Researcher: This site on a bacterial TrmH family RNA methyltransferase mixes nonpolar side chains with charged groups and loop backbone. How does a 63-residue minibinder cover the greasy parts while satisfying the polar groups it takes away from water?

The target sequence is: MRPGGRFMSSSRQRQVILRYNKERQRNILSQPGPNDFIIVLDGLKPGFNVAKIFRSADAFGAAAVHLVNVGTFDPAPAKGSFRKVPAVFHDNFACCHTQLTSAGYSLFALAPEATSSLTDICLPRKCAFVFGHEEFGHSFAISDYPDLQTLSIPQFGSVQSLNVSIAASIVMFEHVRQHPLESR

The starting binder is: HDEDDEEFIQLAEILYKILKRSNKNSSSNSFIFEKLKKVLKKIKMIDNDEDLKFLEELFERFQ

Co-folded model of the target and the binder:
């Protein structure tokens, strides 16, 4: 009979879950950053990209990150930022949309076929940027939300699709560039 | 390794071009590069001297 009865992969998964649960509990005490933008992660794979987005959100002073049906992820790549940037969890996009519109946010869905490019638009001060699943896109039909605008990130070459954590960092940068704290 | 480098290159190039466009055509490339470096350090995409050396090599590519 084998003592312990566990494989290395299951032990590693258990350590990730424990670390995630600890960080998520501490997140309850977190405070919004000074910038009035929110990142919405709609059904992203619970991989390293979620954690990397928290790191950028902390660095750029995001008000919050909203997670729509996103499972347990490894917070190690977030380098402590999952404790610092308020995380708001939703079961579906409709709940997220209602909460954000009630709080006065203008919502922008990131899509390559968007009618507006990030660099060609004047962003409102209160923006929520919605990123869908890397393979399946958004969990909702854009036409179901007439107030929802679409944005693309300019591709300055023949580069293929951007990694979602890179795309999120770019929109965060652009919002802060357009609304610097020193102008308040 | 190499996937992280590709992501870093994509981010650096796009941010550089946004910075260059927003600072009008007359801004020096070295001024724009220093702004890019500050942003990448802020989001911890540059954590050590090796990352910085890699970015400096990319700067020549951006010109």
């Amino acid at each position: 009979m084998r003592p312990g009865g566990r494989f290395m992969s299951s032990s590693r998964q258990r350590q990730v879950i424990l670390r995630y649960n600890k960080e998520r509990q501490r997140n309850i005490l977190s405070q919004p950053g000074p910038n009035d933008f929110i990142i919405v992660l709609d059904g992203l794979k619970p991989g390293f990209n979620v954690a990397k987005i928290f790191r950028s959100a902390d660095a750029f002073g995001a008000a919050a990150v909203h997670l729509v049906n996103v499972g347990t992820f490894d917070p190690a790549p977030a380098k402590g930022s999952f404790r610092k940037v308020p995380a708001v969890f939703h079961d579906n996009f409709a709940c997220c949309h209602t909460q954000l519109t009630s709080a006065g946010y203008s919502l922008f869905a990131l899509a390559p076929e968007a009618t507006s490019s990030l660099t060609d638009i004047c962003l409102p001060r209160k923006c929520a940027f919605v990123f869908g699943h890397e393979e399946f896109g958004h969990s909702f039909a854009i036409s179901d939300y007439p107030d929802l605008q679409t944005l693309s990130i300019p591709q300055f070459g023949s580069v293929q699709s951007l990694n979602v954590s890179i795309a999120a960092s770019i929109v965060m940068f652009e919002h802060v560039r357009q609304h610097p704290l020193e102008s308040r | 390794h190499d996937e992280d480098d590709e992501e870093f290159i994509q981010l650096a190039e796009i941010l550089y071009k946004i910075l260059k466009r927003s600072n009008k055509n007359s801004s020096s490339n070295s001024f724009i590069f220093e702004k890019l470096k500050k942003v990448l350090k802020k989001i911890k995409m540059i954590d050590n001297d090796e990352d910085l050396k890699f970015l400096e090599e990319l700067f020549e590519r951006f010109q």

Modeller: We can compare mutants, bearing in mind that every structure and binding effect here is computed, not measured. Each replacement is made in the template, meaning the best binder so far, and judged against it.

Researcher: Binder Leu15, in helix 1, touches target Ile170 and Phe173, while Ile43, in helix 2, touches target Ala59 and Phe60. With Leu15Val and Ile43Met, would the binder lose grip?

Modeller: No, its predicted grip tightens, and this mutant becomes the template. Val15 keeps only target Phe173, Met43 lies against target Phe60 and Ser169, and binder Lys42 also reaches Phe60. Flexible methionine may fit better, but neither replacement can be credited alone.

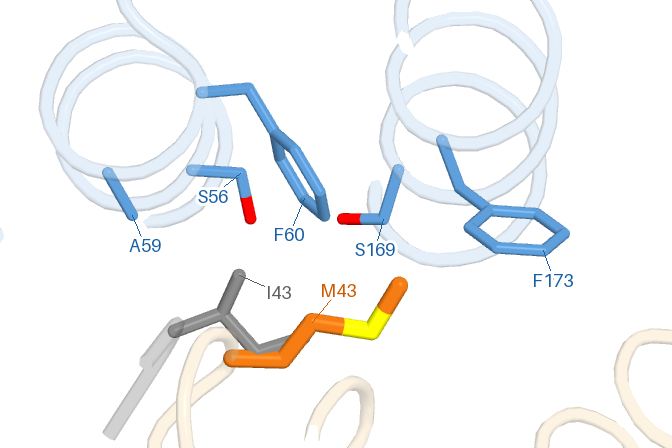
Ile43Met near target Ala59, Phe60 and Ser169, with the old side chain gray, the new one orange and target residues blue. Here and below, any dashes link polar atoms that lie close in one sampled model; a bond that most other predictions lack is treated as absent in the text.

Researcher: Leu11, in helix 1, rests against target Ile166 and Ile170. Does the Leu11Ile mutant hold on more tightly?

Modeller: Seemingly not; its modelled grip loosens. Ile11 keeps only target Ile166, and binder Glu7 loses contact with target Asn163. Branching next to the backbone may fit poorly here.

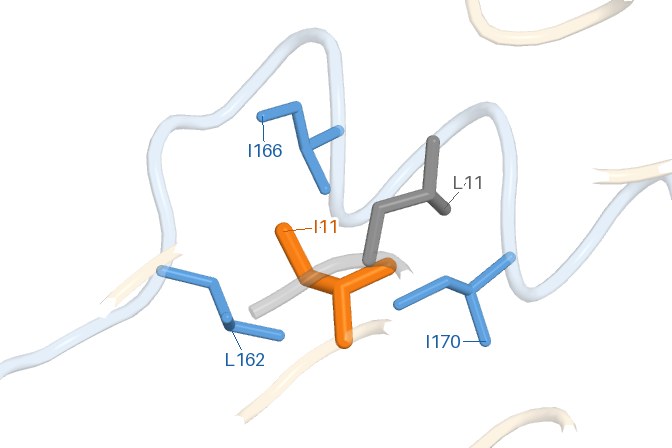
Leu11Ile beside target Leu162, Ile166 and Ile170.

Researcher: Arg21, in helix 1, touches and hydrogen-bonds to target Thr119 and forms a salt bridge with Asp120. Any binding benefit from Arg21Lys?

Modeller: No predicted benefit, no harm, so the template stands. Lysine loses target Thr119 but keeps the salt bridge, suggesting that a positive charge suffices.

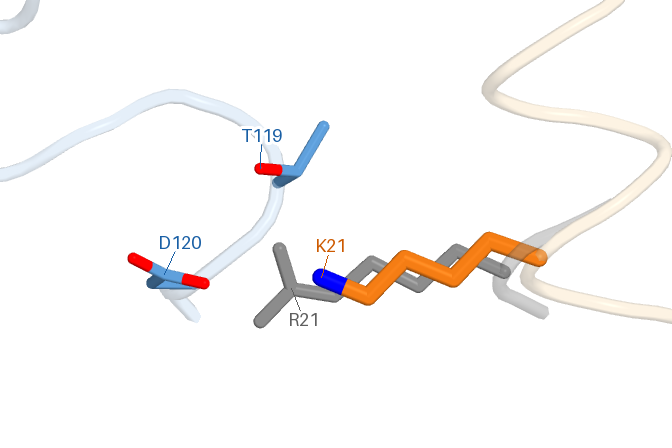
Arg21Lys beside target Thr119 and Asp120.

Researcher: Ser22, in helix 1, touches target Arg177, and binder Met43 touches target Phe60 and Ser169. Would Ser22Lys with Met43Phe help or hurt?

Modeller: Hurt, by prediction. Lys22 hydrogen-bonds to target Thr119's backbone but brings positive charge close to Arg177. Phe43 adds target Ser56 and Phe173, while binder Ile14 and Lys42 lose target Ile153 and Ala59, respectively. Charge repulsion or the ring's bulk could be responsible.

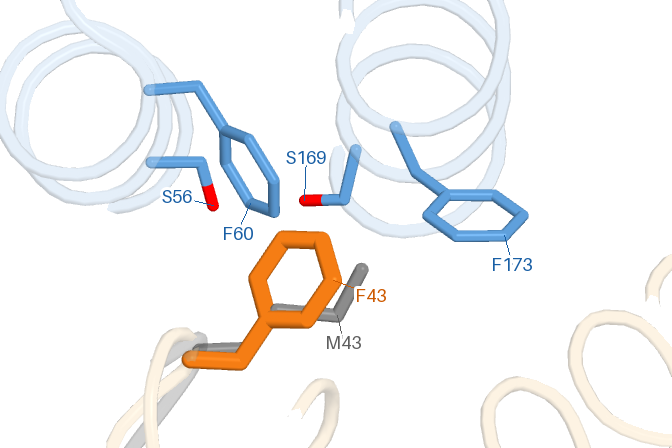
Met43Phe among target Ser56, Phe60, Ser169 and Phe173.

Researcher: Ile18, in helix 1, contacts target Thr119 and Phe173, and binder Ser22 meets target Arg177. Is the binder improved by Ile18Asp with Ser22Ala?

Modeller: It appears not; predicted binding worsens greatly, and no reliable bound arrangement emerges. Burying a carboxylate against an aromatic ring is a likely cost, though the alanine may contribute.

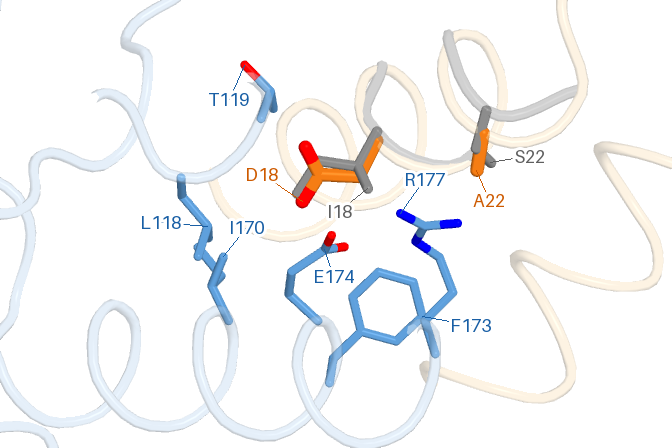
Ile18Asp and Ser22Ala, overlaid on the template's pose, near target Thr119, Phe173 and Arg177.

Researcher: Glu13, in helix 1, just grazes target Phe156. If the Glu13Ile mutant were made, would it lose grip?

Modeller: Yes, its grip is expected to loosen. Yet Ile13 settles against target Phe156, binder Gln10 gains a hydrogen bond to target Gln155, and binder Ile18 reaches target Arg177. These contacts don't explain the loss.

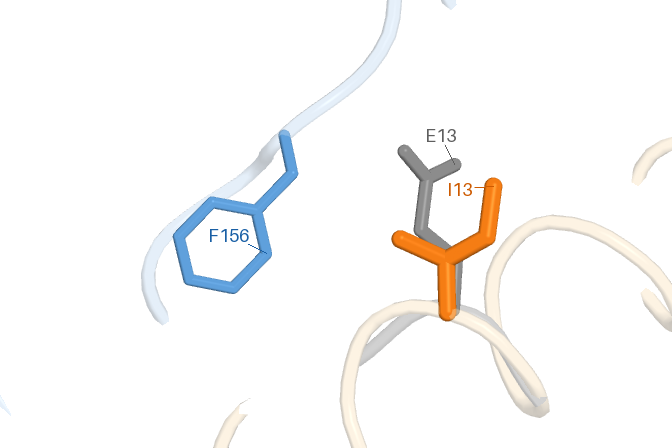
Glu13Ile beside target Phe156.

Researcher: Leu19, in helix 1, leans on target Phe173. Does the Leu19Asp mutant hold on more tightly?

Modeller: Seemingly not; its computed grip loosens sharply, and the binder cannot be placed with confidence. Aspartate probably gives up water without finding a polar partner on that ring.

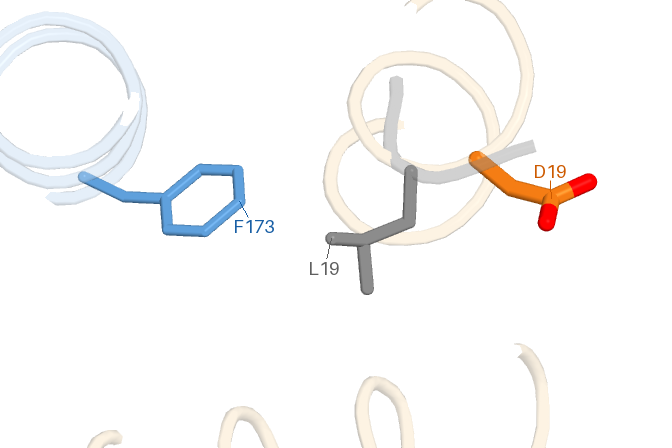
Leu19Asp, overlaid on the template's pose, beside target Phe173.

Researcher: Back to binder Leu11, against target Ile166 and Ile170. Any binding benefit from Leu11Ala?

Modeller: Yes, a predicted benefit, and Ala11 joins the template. It only brushes those isoleucines, and binder Ile18 loses target Thr119, so added contact isn't the explanation. With isoleucine worse and alanine better, this spot may be cramped, a small side chain letting the helix settle.

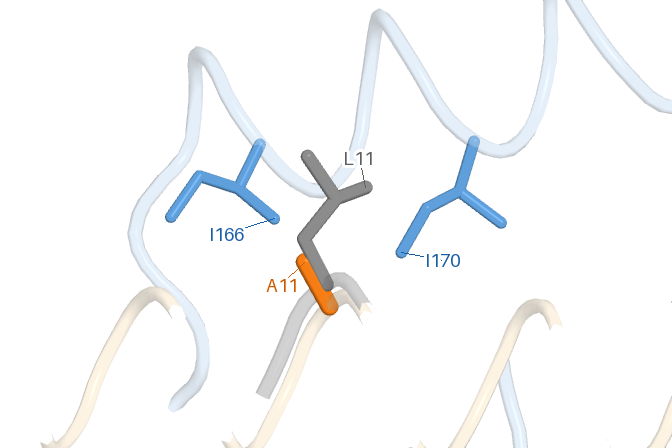
Leu11Ala beside target Ile166 and Ile170.

Researcher: Lys44, in the loop after helix 2, lies against target Arg55. Would Lys44Tyr help or hurt the interaction?

Modeller: Hurt, and badly, in the prediction. Tyr44 touches target Ile166 instead, while binder Met45 picks up target Arg55. The bulky ring may force the loop into a less favorable arrangement.

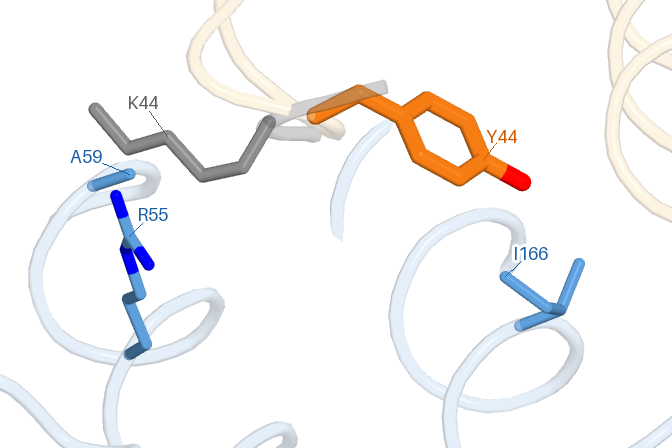
Lys44Tyr near target Arg55, Ala59 and Ile166.

Researcher: Leu36, in helix 2, has no lasting contact with the target. Is the binder improved by Leu36Phe?

Modeller: It appears not; modelled binding is far worse. Phe36 doesn't engage the target either, although binder Ile18 regains target Thr119 and binder Glu7 loses target Asn163. The larger ring perhaps disturbs the binder's own packing.

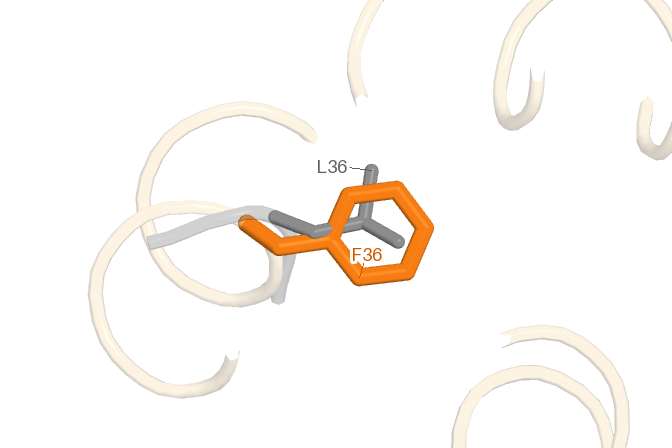
Leu36Phe, with no target residue near enough to draw.

Researcher: Take binder Lys44 again, beside target Arg55. Would the Lys44Gly mutant lose grip?

Modeller: No, its predicted grip stays about the same, and the template keeps lysine. Gly44 makes no persistent contact, and binder Glu7 loses target Asn163. Lysine seems dispensable, so tyrosine's penalty probably comes from what it adds.

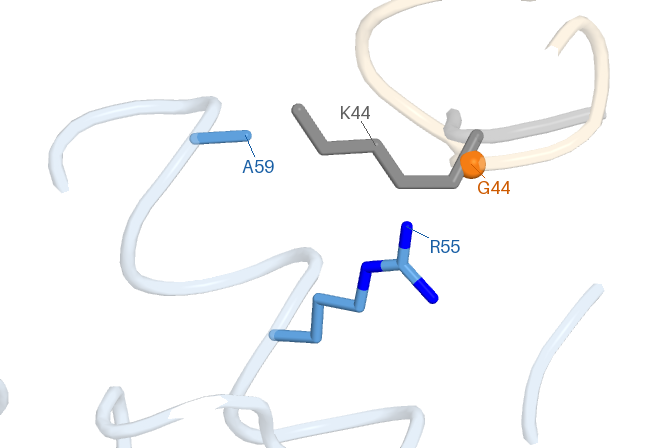
Lys44Gly near target Arg55 and Ala59.

Researcher: Glu6, in helix 1, has no regular target partner, while binder loop residue Met45 touches target Ile166. Does the mutant with Glu6Lys and Met45Arg hold on more tightly?

Modeller: Seemingly not; its predicted grip is much looser, with no trustworthy pose. Arginine may put charge against a nonpolar surface, but the charge reversal at position 6 could also matter.

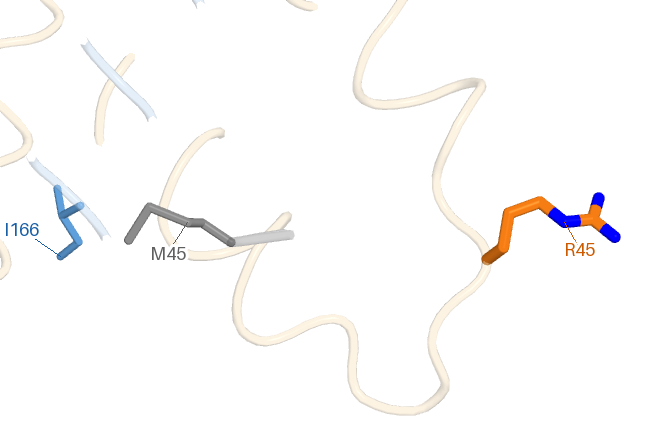
Met45Arg, overlaid on the template's pose, beside target Ile166.

Researcher: Glu7, in helix 1, contacts target Asn163 and Ile166. Any binding benefit from Glu7Gln?

Modeller: Yes, a predicted benefit, and this mutant becomes the template. Gln7 keeps both contacts, adds target Leu162, and hydrogen-bonds to the backbone of Ser161 and Asn163. Binder Ile18 gains target Arg177, while binder Ile14 loses target Leu162. An amide can both donate and accept hydrogen bonds, which probably suits this backbone better than a carboxylate that only accepts.

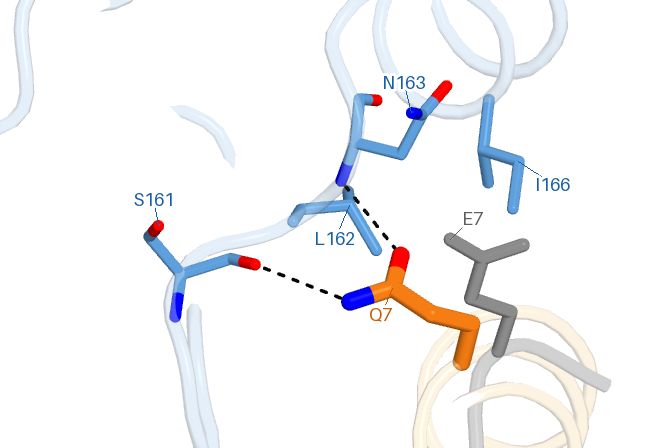
Glu7Gln among target Ser161, Leu162, Asn163 and Ile166.

Researcher: Gln10, in helix 1, touches target Val159 and Leu162 and hydrogen-bonds to the backbone of Gln160. Would Gln10Glu help or hurt?

Modeller: Neither, really, as modelled, so glutamine stays. Glu10 adds contact with target Gln155 and Phe156 and bonds to the backbone of Phe156 and Gly157 instead. The new bonds may merely offset the lost one and the cost of desolvating a charge.

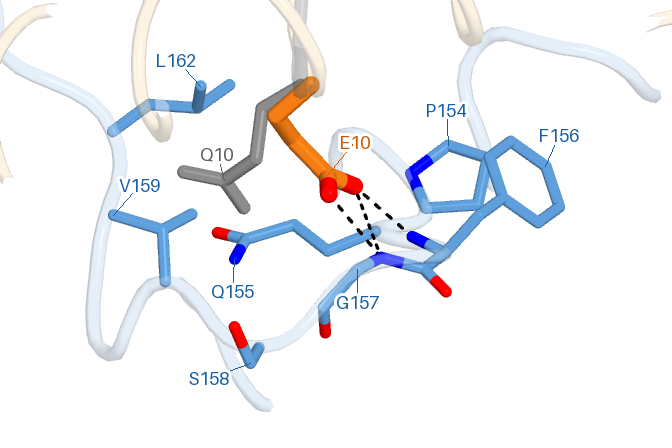
Gln10Glu near target Gln155, Phe156, Gly157 and Val159.

Researcher: Lys24, in a binder loop, makes no consistent target contact. Is the binder improved by Lys24Leu?

Modeller: It appears not; predicted binding hardly changes, and the template stands. Leucine finds no partner either, presumably because this position lies outside the interface.

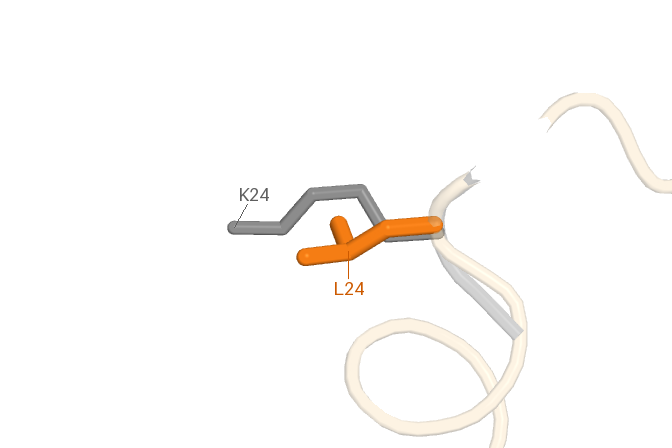
Lys24Leu, with no target residue close enough to show.

Researcher: Binder Gln10 meets target Val159, Gln160 and Leu162, and Lys17, along the same binder helix, touches target Phe156. With Gln10Glu and Lys17His, would the binder lose grip?

Modeller: No, its computed grip stays similar, and neither replacement is kept. Glu10 again bonds to the backbone of target Phe156 and Gly157, His17 maintains the Phe156 contact, and binder Ile14 regains target Leu162. Since Gln10Glu alone is neutral, histidine seems an adequate stand-in for lysine.

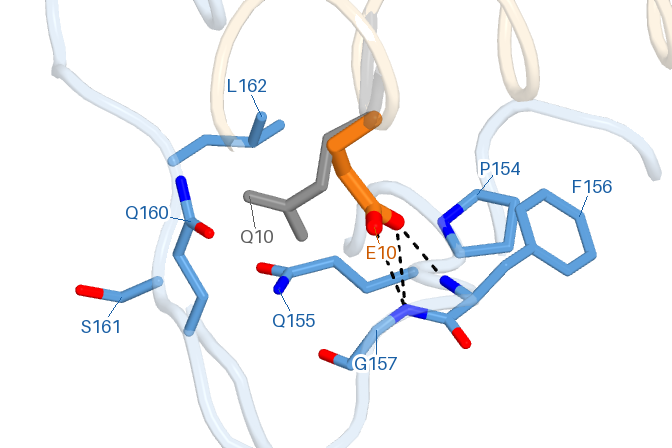
Gln10Glu near target Gln155, Phe156, Gly157 and Leu162.

Researcher: Binder Gln7 bonds to the backbone of target Ser161 and Asn163 and touches Leu162 and Ile166. Lys42, in helix 2, rests on target Ala59 and Phe60. Does the mutant with Gln7Lys and Lys42Leu hold on more tightly?

Modeller: Seemingly not; its predicted grip loosens greatly. Lys7 retains only target Ile166, and Leu42 only target Phe60. Binder Gln10 loses its backbone bond, and binder Met45 loses target Ile166. The missing hydrogen bonds are a plausible cause, though Leu42 may share the blame.

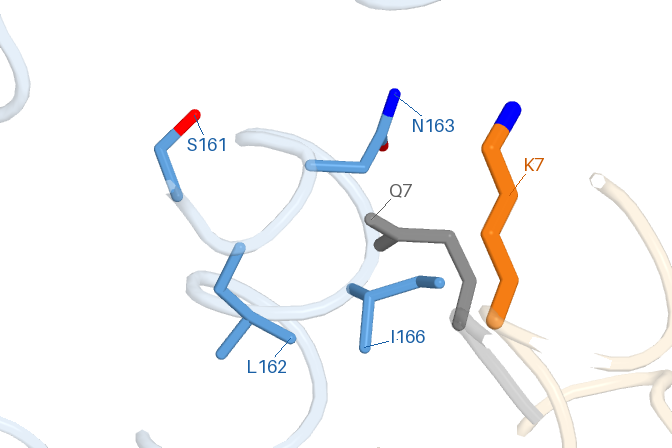
Gln7Lys among target Ser161, Leu162, Asn163 and Ile166.

Researcher: Which design comes out best overall?

Modeller: The template carrying Glu7Gln, Leu11Ala, Leu15Val and Ile43Met. It is predicted to bind far better than the start, with a confidently modelled interface.

Its sequence is: HDEDDEQFIQAAEIVYKILKRSNKNSSSNSFIFEKLKKVLKKMKMIDNDEDLKFLEELFERFQ

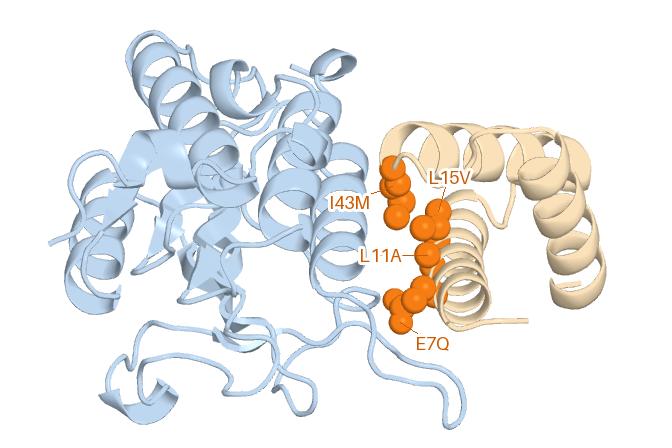
The whole final complex, with the target pale blue, the binder pale orange and side chains that differ from the start as orange spheres.

Researcher: So what does this target want from a binder?

Modeller: The predictions favor a nonpolar center with polar partners at its edges. Binder Val15, Ile18, Leu19 and Val39 gather around target Phe173, and binder Ile14 covers target Ile153, Phe156 and Ile170. Binder Lys42 and Met43 meet target Phe60, while binder Met45 meets target Ile166.

They favor a small residue at binder position 11 and an amide at 7 to pair with target backbone. Position 10 accepts glutamine or glutamate, 17 appears to accept lysine or histidine, and 21 takes arginine or lysine opposite target Asp120.

They disfavor aspartate at binder position 19, isoleucine at 11 or 13, phenylalanine at 36 and tyrosine at 44. Less certainly, because these replacements come in pairs, they argue against aspartate at 18, positive charge at 7, 22 or 45, and phenylalanine at 43. Matching size and polarity counts for more in predicted binding than simply adding contacts.